# Mutating a minibinder against a type I restriction modification specificity protein

The target was a type I restriction modification DNA specificity domain-containing protein, possibly just one domain of it.

Target sequence: MHMSNTRKRLKLSDVADIRTGFTFREKIEELPVGNAHIVQIKDVRHIRDITQSQQIYTNQLPLIDWKGKAHLLIDSECVLLPCRGEYIKAHYFAGNQKESKALPLIVSSQFLILTSNQHVLPEYLCWYLNQPIVQYELRQIGQGSKIPMLSVSMISKYEVEVPSLDIQQHIVALHRTWEQEKRLTQQLIKNREQMMQGIFQQLLKGQ

Starting minibinder: MSRKELEKLVERLAKRAIRIADDNENDDLEQLLGIILGFIQEGDYEAALKVIEKFFEAYRKYLEAVRR

Here is the predicted structure of the unmutated complex.
Amino acid sequence: MHMSNTRKRLKLSDVADIRTGFTFREKIEELPVGNAHIVQIKDVRHIRDITQSQQIYTNQLPLIDWKGKAHLLIDSECVLLPCRGEYIKAHYFAGNQKESKALPLIVSSQFLILTSNQHVLPEYLCWYLNQPIVQYELRQIGQGSKIPMLSVSMISKYEVEVPSLDIQQHIVALHRTWEQEKRLTQQLIKNREQMMQGIFQQLLKGQ
Amino acid sequence: MSRKELEKLVERLAKRAIRIADDNENDDLEQLLGIILGFIQEGDYEAALKVIEKFFEAYRKYLEAVRR
């Protein structure tokens, strides 16, 4: 029998490296052909609306011609947390290694980039940050200034729950199943709405 | 202050903020710069100036920490 089952809480900075994305000094020009993918909040909002998933892939993102420092490009697993504006839902990037002919990612400074250490699975951390109570608490942190912003220093002290890796994996597996069910249910509703509109139009025509 | 005078002031200060951010690897400065440039792109120079003030305040605090 398990003699102790304590729920561990750690600071976000104790479970992940936290850094800011890149601030483009000039207007971003999205291109039909490029050498890197760019991610901005508008892109991840769109992807979430379509896929009903916290996970993003480079092939869903616009291209640019990146001329900056190569070390700012990302091809590895991380969590992207919006840190500016009203949309602050986290997104999971599993890396681009399994994507065909993938190009690296440049992350806008609209995001904080979280790289998990051994304490938390990145996909668990993304799920955790998207929980309603956590979303509420993050919004309270950002409203402490007149400019809605989550800085590295502000969020570093935010405490996260760190259950065993086995529990984290179970949560992630269950959440993936829920995301798939949600997507399929919404697709069914959309199909039914289209069918009903067709029936109504058929009735209006008397055919 | 006239609209043209405000725009010139903000653009000059933004160029200085860009140089500071390029010379110093500091996440808070990088985020504040992103907000400044966003407001300039939207034409909201009054909001940009307010964020510029916070940028230089953050820079002063950063310099105090680095001097030790």

All structures and binding effects here are computed estimates that only experiments could confirm.

## Trial 1: Ile18→Asp

Ile18, in the binder's first helix, rested against the target's Arg25. With aspartate there, the design was predicted to bind far worse, and the starting sequence remained the working design. The variant could not be placed reliably on the target. Although its charge complements arginine, aspartate is short and a poor helix former, which may explain the loss.

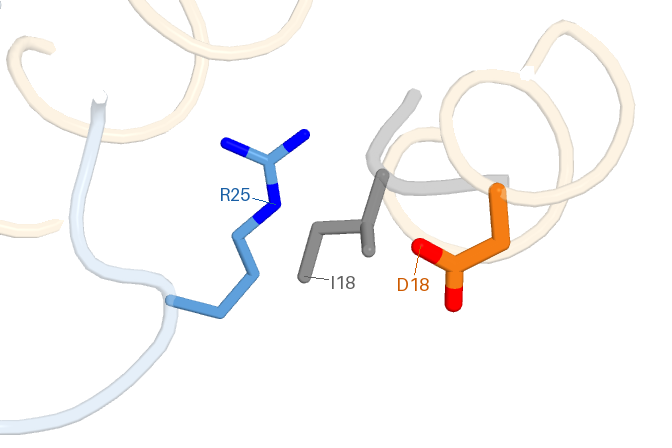
Ile18→Asp, overlaid on the earlier design's pose near target Arg25, with the old side chain gray, the new one orange and target residues blue. Throughout, dashed lines are the polar contacts of just the one model drawn; the discussion ignores those that don't recur across predictions.

## Trial 2: Glu30→Leu + Gln31→Ser

In the second helix, Glu30 formed a salt bridge with target Arg25 and hydrogen bonds with Thr23. Gln31 touched target Thr20 and Met149 and hydrogen-bonded to the Leu150 backbone.

The calculation disfavored the pair, which was dropped. Leu30 only grazed target Thr20 and Thr23, while Ser31 met Ser151. New hydrogen bonds from binder Asp28 apparently could not make up for the lost contacts, though either mutation could have been responsible.

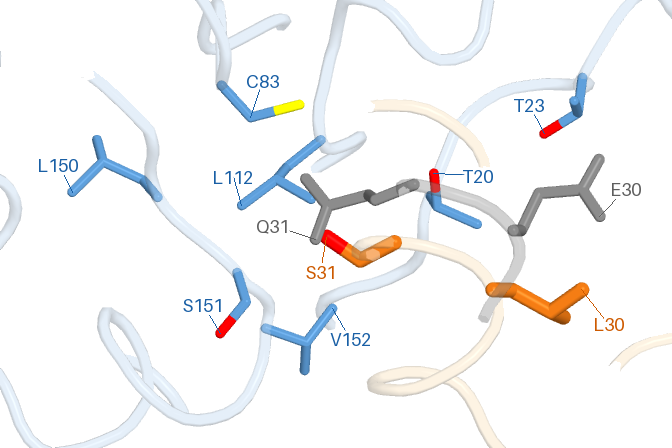
Glu30→Leu + Gln31→Ser, with target residues including Thr23, Leu150 and Ser151.

## Trial 3: Glu7→Arg + Gly38→Ser

Neither Glu7 in the first helix nor Gly38 in the second had a steady contact with the target. The predicted effect was positive, and both mutations entered the working design.

Ser38 hydrogen-bonded to target Arg84 and touched Gln110, while Arg7 still made no steady contact. Elsewhere, binder Gln41 and Lys50 reached target Ile28 and Lys146, respectively. A small hydroxyl group suits these polar neighbors, making serine the likelier contributor, but it was not tested alone.

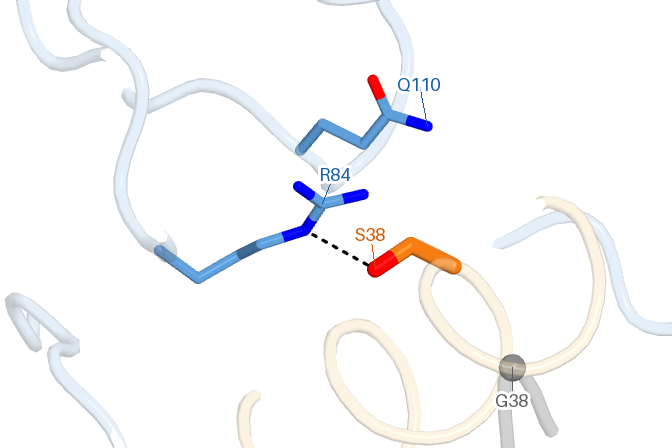
Gly38→Ser beside target Arg84 and Gln110.

## Trial 4: Lys50→Ile

Lys50, in the third helix, lay against the target's Lys146. The isoleucine variant was predicted to bind better and became the working design. Ile50 kept that contact and added target Ile147. It probably helped by covering nonpolar surface and removing a positive charge from beside another lysine.

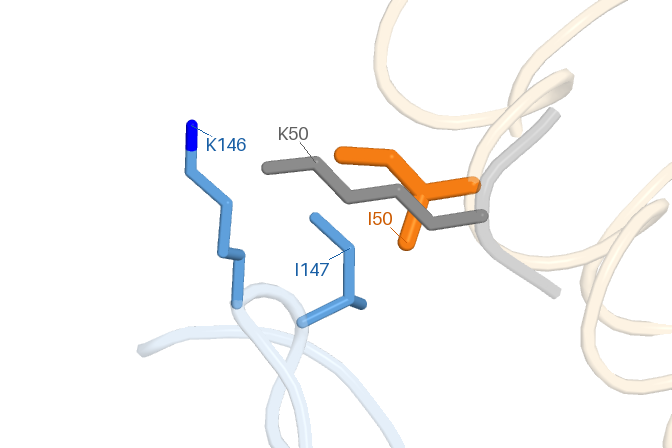
Lys50→Ile beside target Lys146 and Ile147.

## Trial 5: Glu30→Thr + Ile50→Asp

Glu30 was paired with target Arg25, and Ile50 spanned Lys146 and Ile147. Replacing both had a negative predicted effect, so the working design stood.

Thr30 merely brushed target Thr23. Asp50 touched Lys146 without forming a salt bridge and lost Ile147. Giving up either the charge pair or the hydrophobic contact could account for the result.

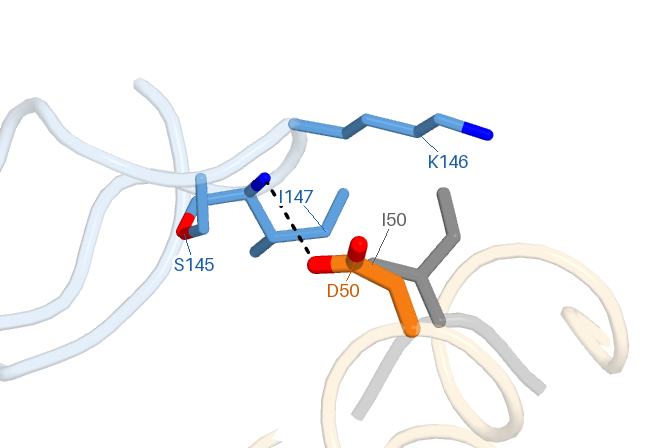
Ile50→Asp near target Ser145, Lys146 and Ile147.

## Trial 6: Ala21→Glu + Leu32→Ile

Ala21 in the first helix had only a marginal contact with target Arg25, as did Leu32 in the second with Met149. This combination was strongly disfavored by the calculation and was discarded.

Glu21 gained a salt bridge to Arg25, while Ile32 had no steady target contact. These changes do not explain so large a loss. Glutamate might have crowded its neighbors, or the β-branched isoleucine might have fitted the helix poorly.

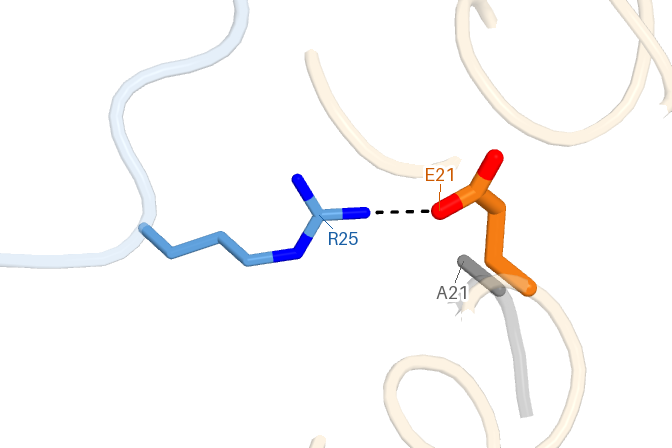
Ala21→Glu beside target Arg25.

## Trial 7: Glu30→Gln + Phe39→Leu

Glu30 held its salt bridge to target Arg25, and Phe39, farther along the second helix, leaned on Arg84 and Ile147. The double mutant was predicted to bind much worse and was not kept.

Neutral Gln30 made a backbone hydrogen bond to target Thr23 but no salt bridge, and Leu39 lost steady contact altogether. Binder Gln41 also let go of target Ile28. An aromatic ring can lie against both arginine and aliphatic side chains, so its removal may have compounded the loss of charge.

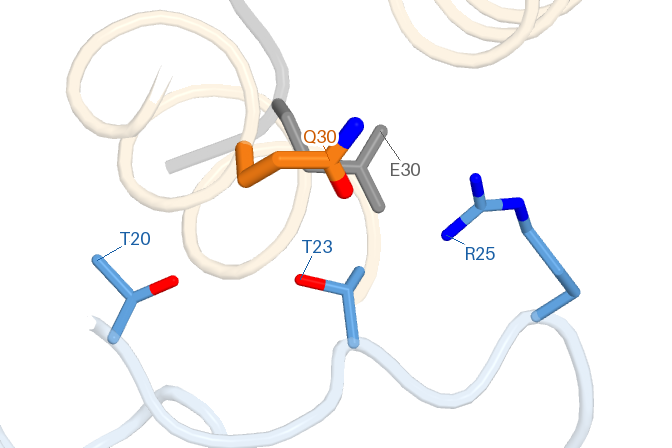
Glu30→Gln near target Thr20, Thr23 and Arg25.

## Trial 8: Asp22→Glu + Lys54→Gly

Asp22 in the first helix made another salt bridge to target Arg25, and Lys54 in the third touched Ser145. The predicted effect was negative, leaving the working design unchanged.

Neither new residue contacted the target steadily. Glutamate preserved the charge, but its extra carbon may have misplaced the carboxylate. Glycine removed a side chain and could also have loosened the helix.

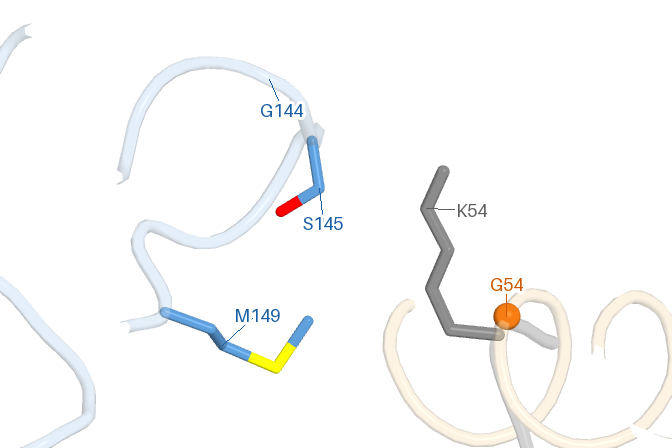
Lys54→Gly near target Gly144, Ser145 and Met149.

## Trial 9: Ile18→Glu

By now, Ile18 only skimmed target Arg25. Glutamate was predicted to bind about equally well and was not adopted.

Glu18 lay against Arg25 without a salt bridge, while binder Leu33 lost that contact and Gln41 switched backbone partners. Negative charge was evidently tolerable here. Glutamate's length and helix preference may explain why it fared better than aspartate, although the two were tried in different backgrounds.

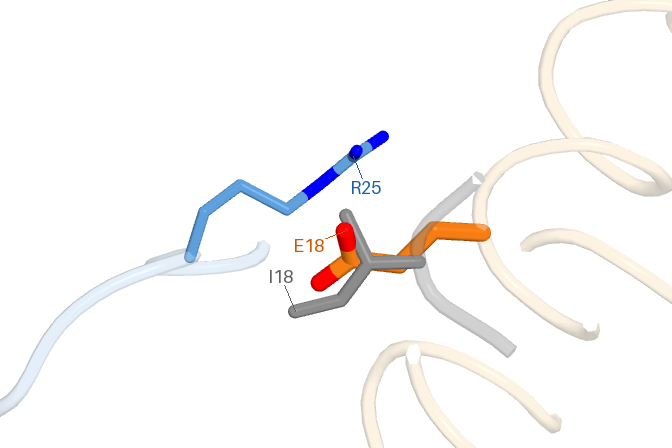
Ile18→Glu beside target Arg25.

## Trial 10: Gln31→Phe

Gln31 touched target Thr20 and hydrogen-bonded to the Leu150 backbone. The calculation favored phenylalanine, which joined the working design.

The ring settled against target Cys83, Met149, Leu150 and Ser151, and neighboring binder Leu32 made firmer contact with Met149. Covering this largely nonpolar patch probably outweighed the lost hydrogen bond and the contacts given up by binder Ala47 and Val51.

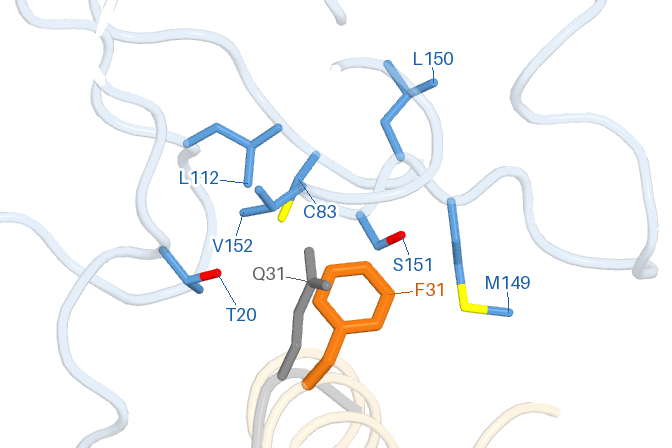
Gln31→Phe among target residues including Cys83, Met149, Leu150 and Ser151.

## Trial 11: Ser38→Asp + Ala47→Ser

Ser38 hydrogen-bonded to target Arg84 and touched Gln110, while Ala47 in the third helix grazed Ile147. Together the mutations were predicted to bind worse, and neither was retained.

Asp38 formed a salt bridge with Arg84 and a hydrogen bond with Gln110, and Ser47 still only grazed Ile147. However, binder Phe39 lost target Arg84, Leu32 lost Met149, and Gln41 lost its hydrogen bond to Ile28. The new polar contacts may have come at the expense of the surrounding fit, though Ser47 could also have contributed.

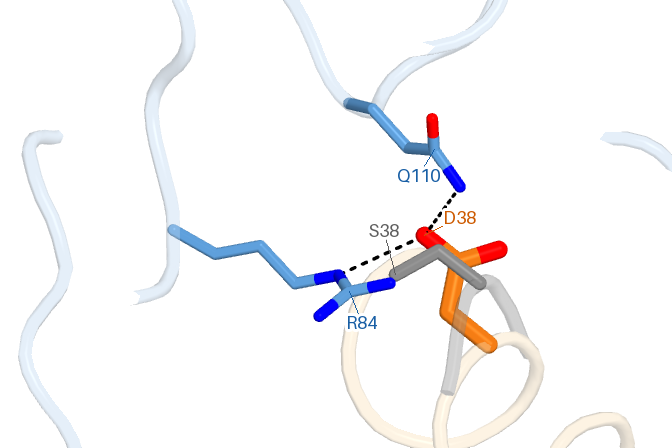
Ser38→Asp beside target Arg84 and Gln110.

## Trial 12: Ile35→Val

Ile35, in the second helix, sat against target Arg84 and Met149. The predicted effect of shortening it was neutral, so isoleucine stayed. Val35 kept both contacts, while binder Ala47 and Val51 regained target Ile147 and Met149, respectively. Either branched hydrophobic residue seemed adequate.

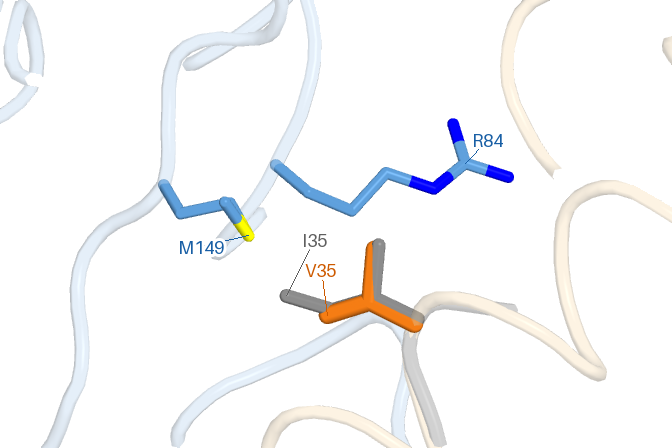
Ile35→Val beside target Arg84 and Met149.

## Trial 13: Lys54→Arg

Lys54 rested on target Ser145. The calculation showed no real preference for arginine, and lysine was kept. Arg54 added a hydrogen bond to Ser145 and reached Met149. The cost of desolvating and ordering a long, charged side chain may have offset those gains.

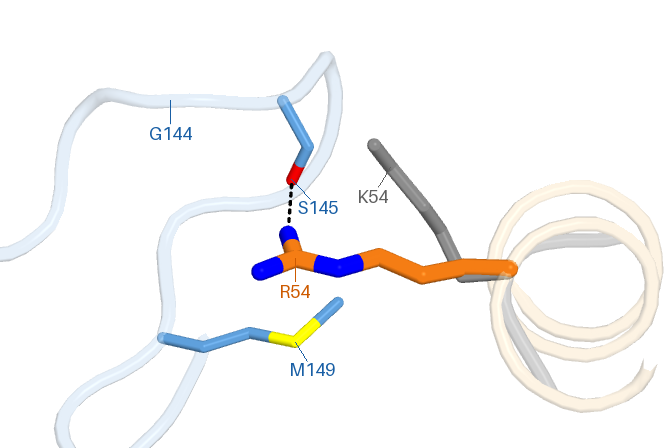
Lys54→Arg near target Gly144, Ser145 and Met149.

## Trial 14: Gly34→Arg + Lys54→Ala

Gly34, in the second helix, hydrogen-bonded through its backbone to target Ser109, and Lys54 touched Ser145. The predicted effect was strongly negative, and the pair was set aside.

No dependable binding arrangement emerged. Glycine let the helix approach the target closely, so arginine probably lacked room, although the shortening at position 54 could not be excluded as a cause.

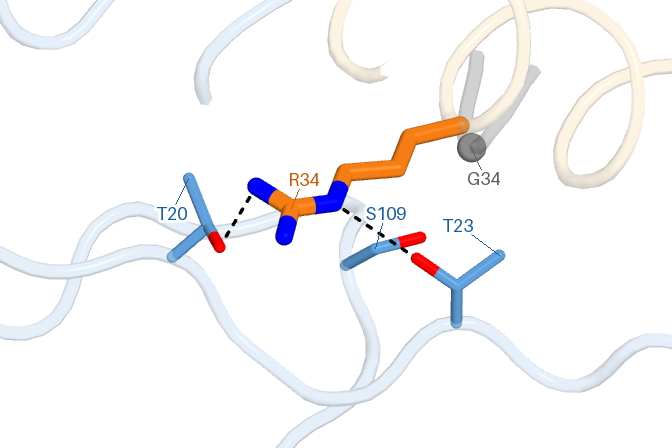
Gly34→Arg near target Thr20, Thr23 and Ser109.

## Trial 15: Glu30→Ile + Gln41→Gly

Glu30 paired with target Arg25, while Gln41, late in the second helix, touched Ile28 and hydrogen-bonded to its backbone. This variant was predicted to bind worse and was not carried forward.

Ile30 and Gly41 made only glancing contacts with target Thr23 and Lys27, respectively, and binder Leu33 lost Arg25. Removing either polar anchor could plausibly have caused the decline.

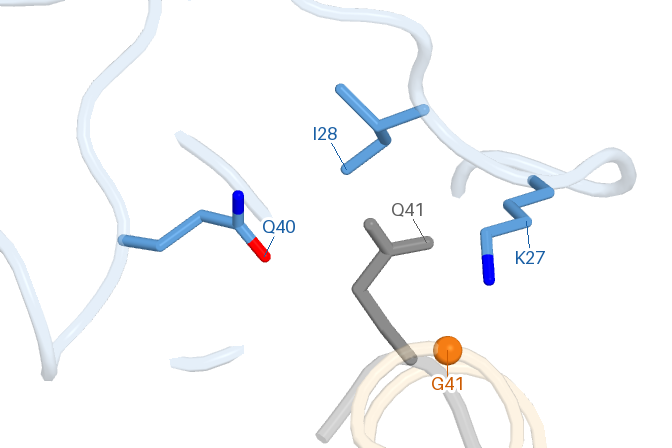
Gln41→Gly near target Lys27, Ile28 and Gln40.

## The final design

The best design carried Glu7→Arg + Gln31→Phe + Gly38→Ser + Lys50→Ile. It was predicted to bind far better than the starting sequence, with a confidently modelled interface.

Final sequence: MSRKELRKLVERLAKRAIRIADDNENDDLEFLLGIILSFIQEGDYEAALIVIEKFFEAYRKYLEAVRR

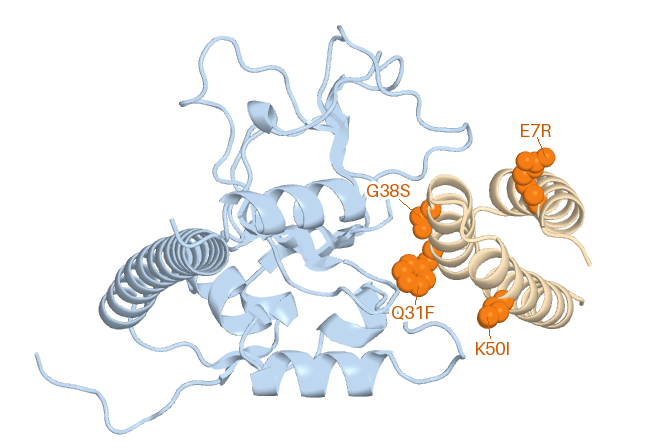
The final complex, with the target pale blue, the binder pale orange and side chains that differ from the start as orange spheres.

## What the predictions favor

The binder's second helix carried most of the interface, against a target surface made mainly of loops. The clearest predicted gains came from hydrophobic side chains: binder Phe31 against target Cys83, Met149 and Leu150, and binder Ile50 against target Lys146 and Ile147.

Around target Arg25, the predictions favored keeping binder Asp22 and Glu30 as salt bridge partners, with Leu33 and Leu37 alongside. Every variant lacking Glu30 fared worse, though each had a second mutation. Near target Arg84, the preferred binder had a small hydroxyl at 38, an aromatic ring at 39 and isoleucine or valine at 35, with Glu42 supplying a salt bridge. Binder Gln41 anchored the target's Ile28 backbone, and position 54 accepted lysine or arginine.

The calculations argued against aspartate at binder position 18 and, less directly, against bulk at 34 or cutting back the side chains at 41 and 54. Variants that added salt bridges at 21 or 38 were also disfavored, so extra charge pairing did not by itself ensure better predicted binding.